The target was EthD, an ethyl tert-butyl ether degradation protein from Nectriaceae.

Target sequence: MPANTTILYPKLRDDAWFDLDYYVSKHMALVADKWAPFGLLNWQVLKFVADDGHEPEYSIGAFCTWESLEGAKEAISSPESKIIFQDIVNFSSIKPLHMMATIEGGASVGQ

Starting binder, a 68-residue minibinder: SEEEEEILKELKEEAKKIETEEELEKFVDKAFEILREEFGGNPSPGIFDVIYDAQQDLKKKLKERAKQ

Co-folded model of the target and the binder:
């Protein structure tokens, strides 16, 4: 059963920082390299936008789709993931929220 | 769970003792074994938070030593 992992970085306050170019070009390349054998299918990084002047509570989200929840769990807990999670200090002064999900629906529109 | 929170408290105390990159790497290995064995492989934000904090604490310790 396909699954999703969701990572959310809270909005930046005070002197907090987040290096989006590093995240997209370096960190996610590392993620794809290490997690593809475990069934990682795709990833997207979203930069959340202000709506009518209201800043979102999260600034950056990463959304990964997996062949299975079991594969995602295996990948995340694997020794290969040590370097991935140790890399967070290189692009973010804030810690993310991590969530795993089963995909309960989806379709391509216009098919 | 209460068991997972007790494990995290013990890991946080152990992390305070890290003084070298080699000790940090051994600590990360242990944390991943615990993730697999005690947390059922489920990502727990607590374990990754502990690793992040341990990295930042060591970086600070190494900076302080470099000033001497």
């Amino acid at each position: 059963m396909p699954a999703n992992t969701t990572i959310l970085y809270p909005k930046l306050r005070d002197d907090a920082w987040f290096d989006l170019d590093y995240y997209v070009s370096k960190h996610m390349a590392l993620v794809a390299d290490k997690w593809a054998p475990f069934g990682l299918l795709n990833w997207q990084v979203l930069k959340f936008v202000a709506d009518d002047g209201h800043e979102p509570e999260y600034s950056i989200g990463a959304f990964c789709t997996w062949e299975s929840l079991e594969g995602a769990k295996e990948a995340i807990s694997s020794p290969e993931s040590k370097i991935i999670f140790q890399d967070i200090v290189n692009f973010s002064s804030i810690k993310p929220l991590h969530m795993m999900a089963t995909i309960e629906g989806g379709a391509s529109v216009g098919q | 769970s209460e068991e997972e929170e007790e494990i995290l408290k013990e890991l946080k105390e152990e992390a305070k003792k890290i003084e070298t990159e080699e000790e940090l790497e051994k600590f990360v290995d242990k944390a991943f074994e615990i993730l697999r064995e005690e947390f059922g492989g489920n990502p727990s934000p607590g374990i990754f938070d502990v690793i992040y904090d341990a990295q930042q604490d060591l970086k600070k310790k190494l900076k302080e030593r470099a000033k001497q």

The site ran along a helical stretch of the target from K73 to N90, continued into the S92–P96 loop, and took in strand residues I7 and H98 and loop residues D15 and W17. It offered nonpolar surface at I76, F85, I88 and V89, with positive charges at K82 and K95.

On the binder's second helix, V28, F32, L35 and R36 lay along target S77, S81, K82 and Q86, while D29 formed a salt bridge with target K82. Binder P43 reached target I76 and M100 from a loop. On the third helix, F48 covered target I76 and F85, Y52 lay against target I88, V89 and K95, and D53 paired with target K95. All structures and outcomes were computed, not measured by experiment.

The first mutant combined R36D, F48Y, Y52D and Q55A, a change predicted to hurt binding severely. Binder R36, Y52 and Q55 had each hydrogen-bonded to the target backbone, and F48 had covered a nonpolar patch. No reliable pose emerged, so the new contacts were unknown. Exchanging a ring for a carboxylate beside target I88 and V89 was one plausible cost.

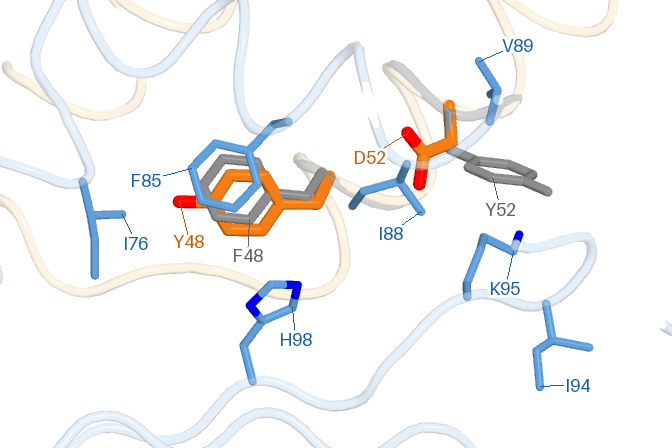
Y52D and F48Y laid onto the earlier pose near target I76, F85, I88 and K95, with old side chains gray, new ones orange and target residues blue. In every panel, a dashed line is a polar contact in that particular model; some don't hold up in repeat predictions, and the text doesn't count them.

The binder carrying R36T, F48L and Q55H fell far short of the running best in predicted binding. Binder T36 only grazed target S77, L48 kept target F85 but exchanged I76 for H98, and H55 rested on target Q86 without the former backbone hydrogen bond. A new hydrogen bond from binder K59 to the backbone of target V89 apparently did not compensate.

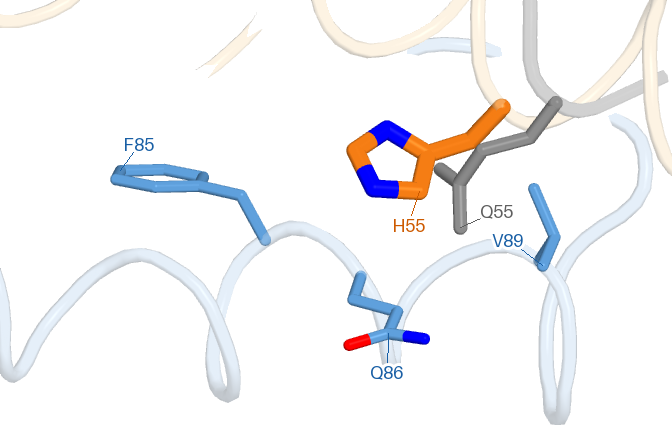
Q55H beside target F85, Q86 and V89.

In the Y52L, Q55M, Q56I mutant, the modelled association was much weaker than in the running best. Binder L52 still met target I88 and K95, M55 lay on target F85, Q86 and V89, and I56 made only glancing contact. The hydrogen bonds to the target backbone at S92, S93 and Q86 were gone, suggesting that these aliphatic side chains offered too little in exchange.

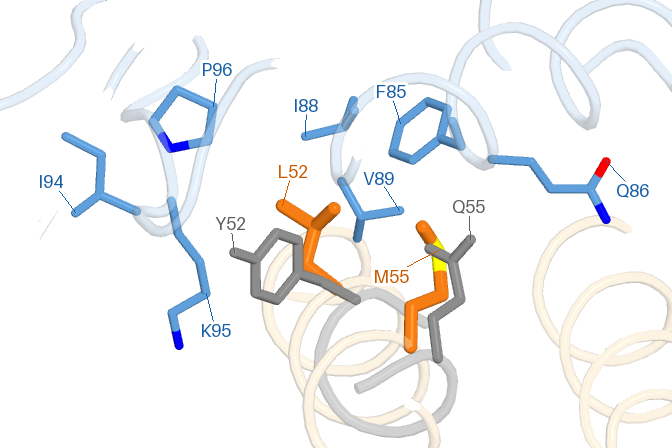
Y52L and Q55M among target F85, Q86, I88, V89 and K95.

F32E, R36E, P43N and Q55Y yielded a binder expected to grip far less firmly than the running best. Binder F32 had rested against target S77, S81 and K82, and P43 against target I76 and M100. The mutant could not be placed with confidence, though making both of these nonpolar residues polar may have undermined that end of the interface.

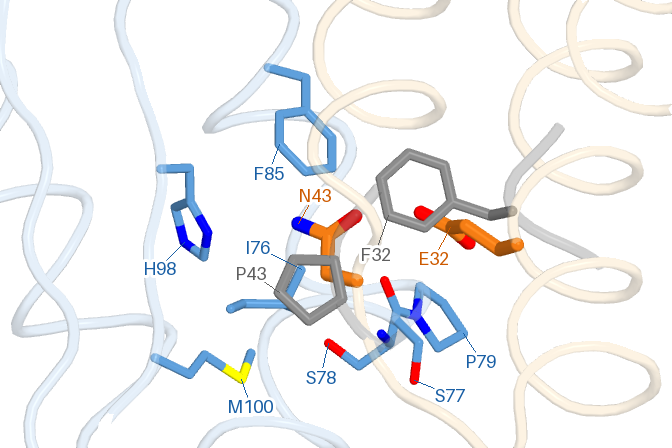
F32E and P43N near target I76, S77, F85 and M100.

It seemed that E25N, R36Y, F48L and D49E left predicted affinity much lower. Binder E25 had been marginal, whereas R36 had bonded to target S77, F48 had covered target I76 and F85, and D49 had met target K95. Without a trustworthy pose, the contacts could not explain the loss.

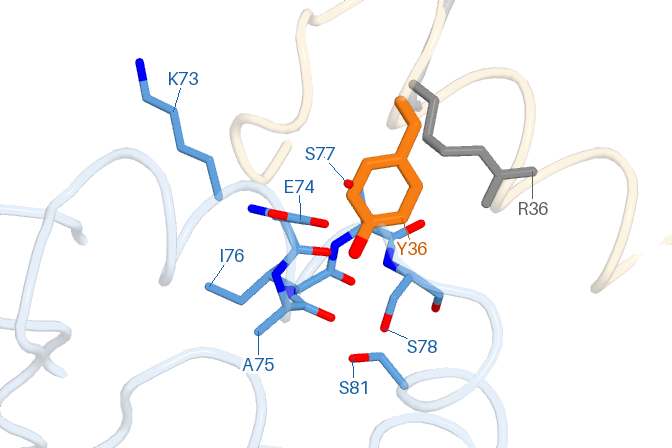
R36Y laid onto the earlier pose near target K73, I76, S77 and S78.

The R36K, F48W and Y52F change hurt computed binding badly, conservative as it looked. Binder W48 reached further, adding target I7 and H98, and F52 remained against target I88 and K95. However, phenylalanine lacks the tyrosine hydroxyl, and the hydrogen bonds from binder positions 36, 52 and 55 to the target backbone all disappeared. The broader packing may not have repaid those losses.

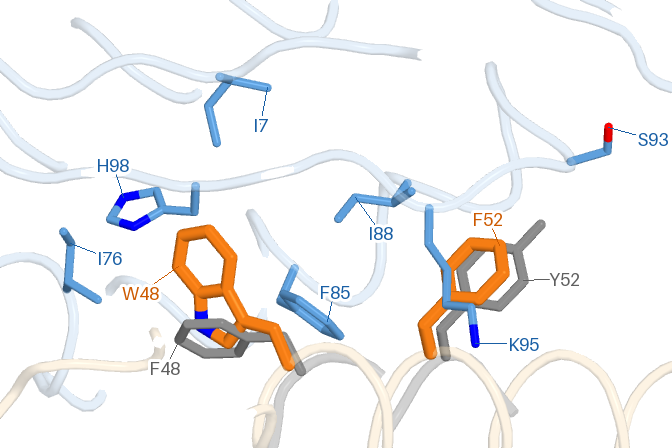
Y52F and F48W among target I7, I76, F85, I88, K95 and H98.

The mutant carrying R36K, G41A, D49Y and Q55F was predicted to underperform the running best by a wide margin. Binder G41 had sat in the loop skimming target K73 and S77, while D49 and Q55 had met target K95 and Q86, respectively. Added bulk could have disturbed the fit, but no dependable pose was available to confirm it.

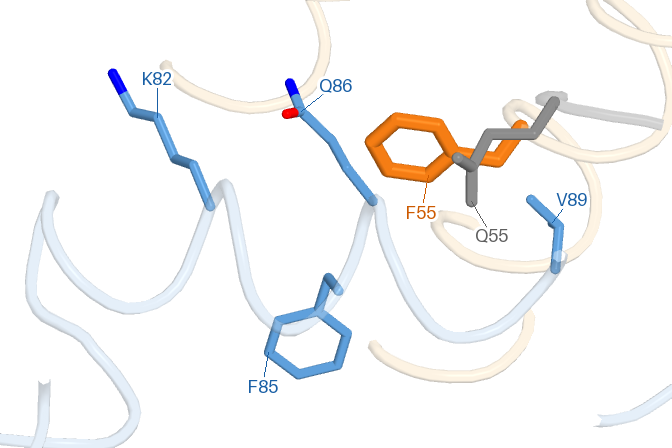
Q55F near target K82, F85, Q86 and V89.

With E25K, N42Q, Q56M and L62E, the predicted bond with the target was stronger than in the running best. Binder Q42 settled against target K73, which the shorter asparagine had only brushed. Binder M56 kept the contact with target V89, offering a nonpolar side chain that plausibly suited valine better. Neither K25 nor E62 of the binder held a steady contact. No single mutation could be credited, and all four were carried forward as the running best.

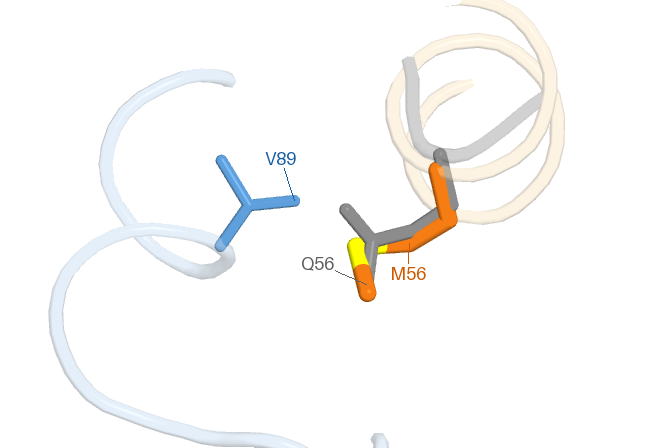
Q56M beside target V89.

R36V, Q42N, Q55N and K59L gave a binder modelled to hold less firmly than the new running best. Binder N42 lost target K73, and V36 scarcely reached target S77. Binder N55 hydrogen-bonded to target Q86 and L59 leaned on target V89, so the thinner contact around the binder's loop was a possible cause.

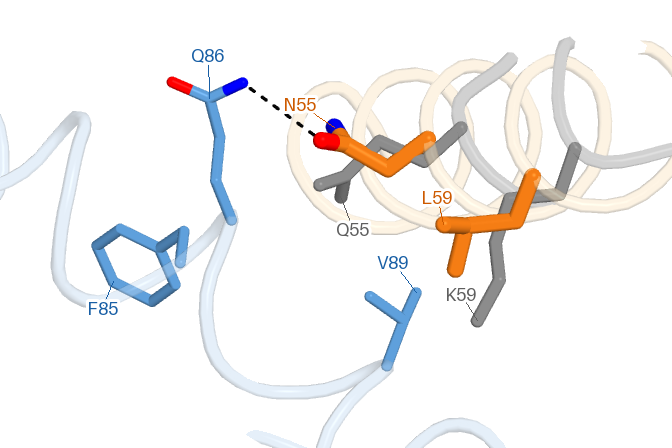
Q55N and K59L near target F85, Q86 and V89.

R36K, P43F and F48W appeared to leave computed affinity lower. Binder F43 covered target I76, F85 and H98, while W48 gave up target I76 and lay on K82 and F85. Both K36 and L35 of the binder lost target S77. The two enlarged side chains may have competed for the same patch.

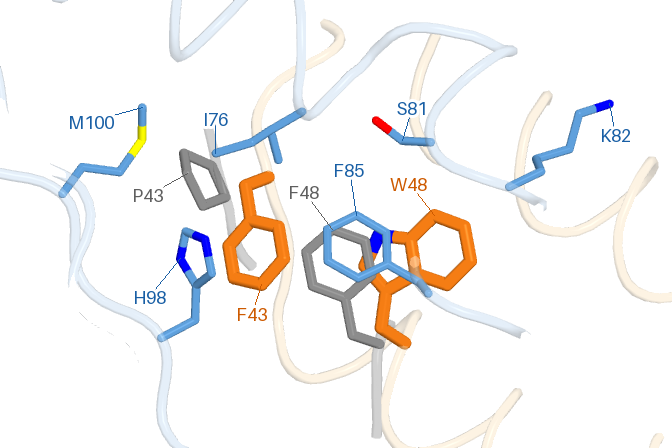
P43F and F48W among target I76, K82, F85 and H98.

The L24F, F32L, L35I and R36Y change was predicted to damage binding greatly. Binder F32, L35 and R36 had all converged on target S77, while L24 had hardly reached target Q86. The mutant had no convincing pose; reshaping so much of the second helix's face probably spoiled its fit.

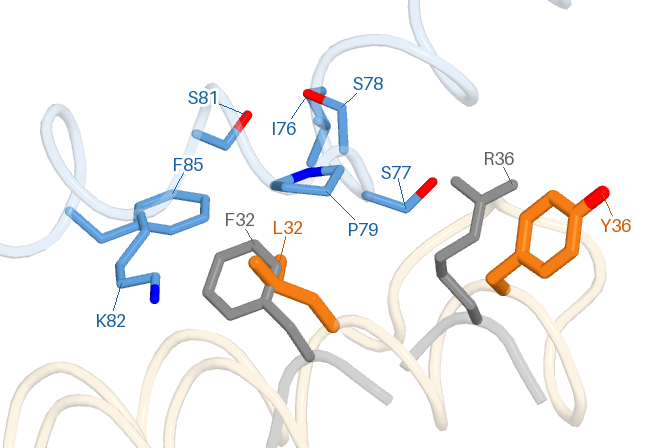
F32L and R36Y near target S77, S81, K82 and F85.

The binder bearing D29S, F48L, I51Y and Y52R trailed far behind the running best in predicted binding. The mutations removed the acid paired with target K82 and the rings at binder positions 48 and 52. Arginine might also have been repelled by target K95, but the placement was too uncertain to tell.

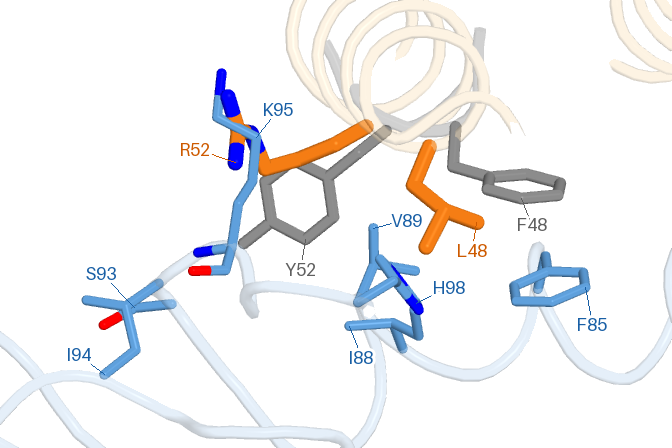
Y52R and F48L laid onto the earlier pose near target F85, I88, V89 and K95.

In the D29A, F32L, G41K, Y52S mutant, computed binding was far weaker than in the running best. Alanine could not keep the salt bridge to target K82, and serine was presumably too small to span target I88, V89 and K95 as binder Y52 had. Again, no reliable new contacts could be read.

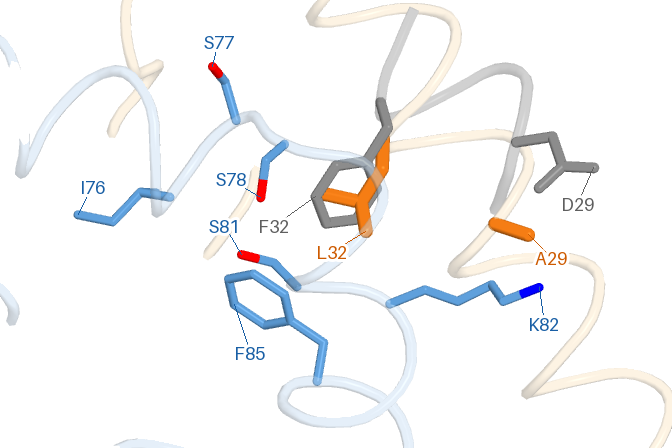
F32L and D29A near target S77, S81, K82 and F85.

E5K, L24Y and Q55A yielded a binder predicted to grip more firmly than the running best. Binder Y24 hydrogen-bonded to the backbone of target F85 and lay on Q86 and V89, where leucine had made almost no contact. Binder A55 gave up target Q86 and V89 for I88, and K5 made no steady contact.

The pose shifted, bringing binder E21 onto target V89 and the backbone of binder K25 into a hydrogen bond with target Q86. In return, binder D29 lost its salt bridge to target K82, R36 drew away from target S77, and P43 left target M100. Tyrosine may have taken over surface vacated by glutamine, although neither mutation was tested alone. Q55A had also been in the first mutant, so its value likely depended on its company. All three mutations were carried forward.

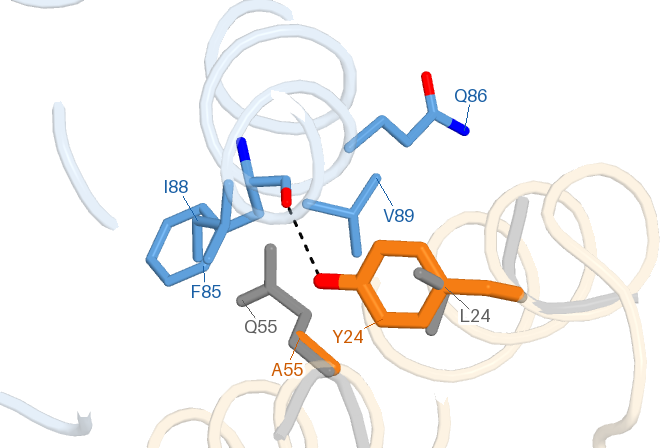
Q55A and L24Y near target F85, Q86, I88 and V89, with the old binder laid onto the new pose.

It seemed that E21Q, F32Y and M56I left modelled affinity lower. Binder Y32 kept its neighbours and added a hydrogen bond to the backbone of target I76, I56 met target S93, I94 and K95 as methionine had, and D29 regained its salt bridge with target K82. Against that, binder Q21 slipped from target V89 and P43 lost target S77. These mixed changes did not clearly explain the decline.

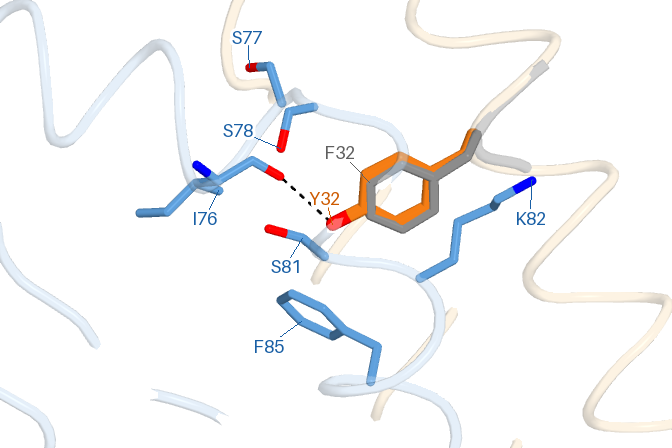
F32Y among target I76, S77, S78, S81, K82 and F85.

The D29M, R36K, F48L and M56P change hurt predicted binding heavily. Binder M29 lost the hydrogen bond to target Q86, while L48 and P56 kept their predecessors' partners. Elsewhere, binder Y52 left target K95, and binder K59 lost its hydrogen bond to the backbone of target V89. Proline, which lacks a backbone NH, may have distorted the third helix between those two residues.

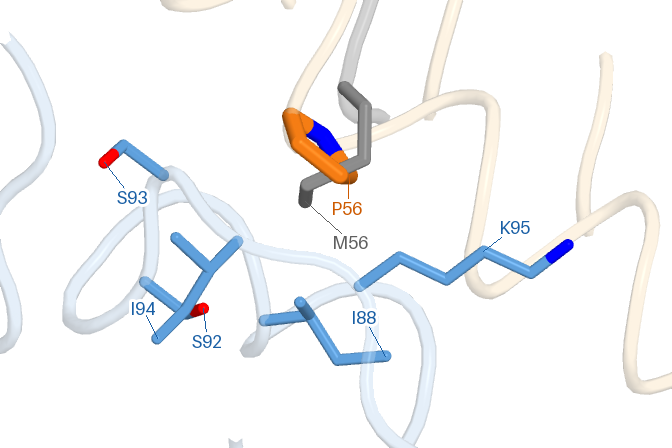
M56P near target I88, S92, S93, I94 and K95.

The best design overall carried E5K, L24Y, E25K, N42Q, Q55A, Q56M and L62E. It was predicted to bind better than the starting binder, with a confidently modelled interface.

Final sequence: SEEEKEILKELKEEAKKIETEEEYKKFVDKAFEILREEFGGQPSPGIFDVIYDAAMDLKKKEKERAKQ

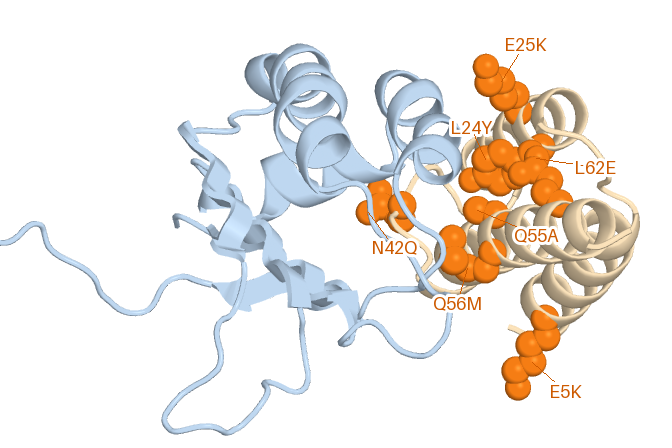
The whole final complex, with the target pale blue, the binder pale orange and side chains that differ from the start as orange spheres.

The predictions favored an aromatic core around target F85: binder F32 against target S77, S78, S81 and K82, F48 against target I76, and Y52 against target I88, K95, P96 and H98. Beside that core, they favored tyrosine at binder position 24 to reach the backbone of target F85, together with a small residue at 55 facing target I88 and a flexible, nonpolar methionine at 56 along the target's S93–K95 loop. Polar residues completed the rim. Binder D49 and D53 paired with target K95, binder K63 paired with target D15, and binder D29 and K59 hydrogen-bonded to target Q86 and the V89 backbone, respectively.

The predictions disfavored every mutant that altered binder F32, F48 or Y52, even to another aromatic, and every one that replaced R36, although its final contact was slight. Because mutations always came in groups, these were warnings rather than isolated effects. The choices to avoid appeared to be shrinking or charging the aromatic core, putting proline in the third helix, and adding bulk at the expense of hydrogen bonds to the target backbone.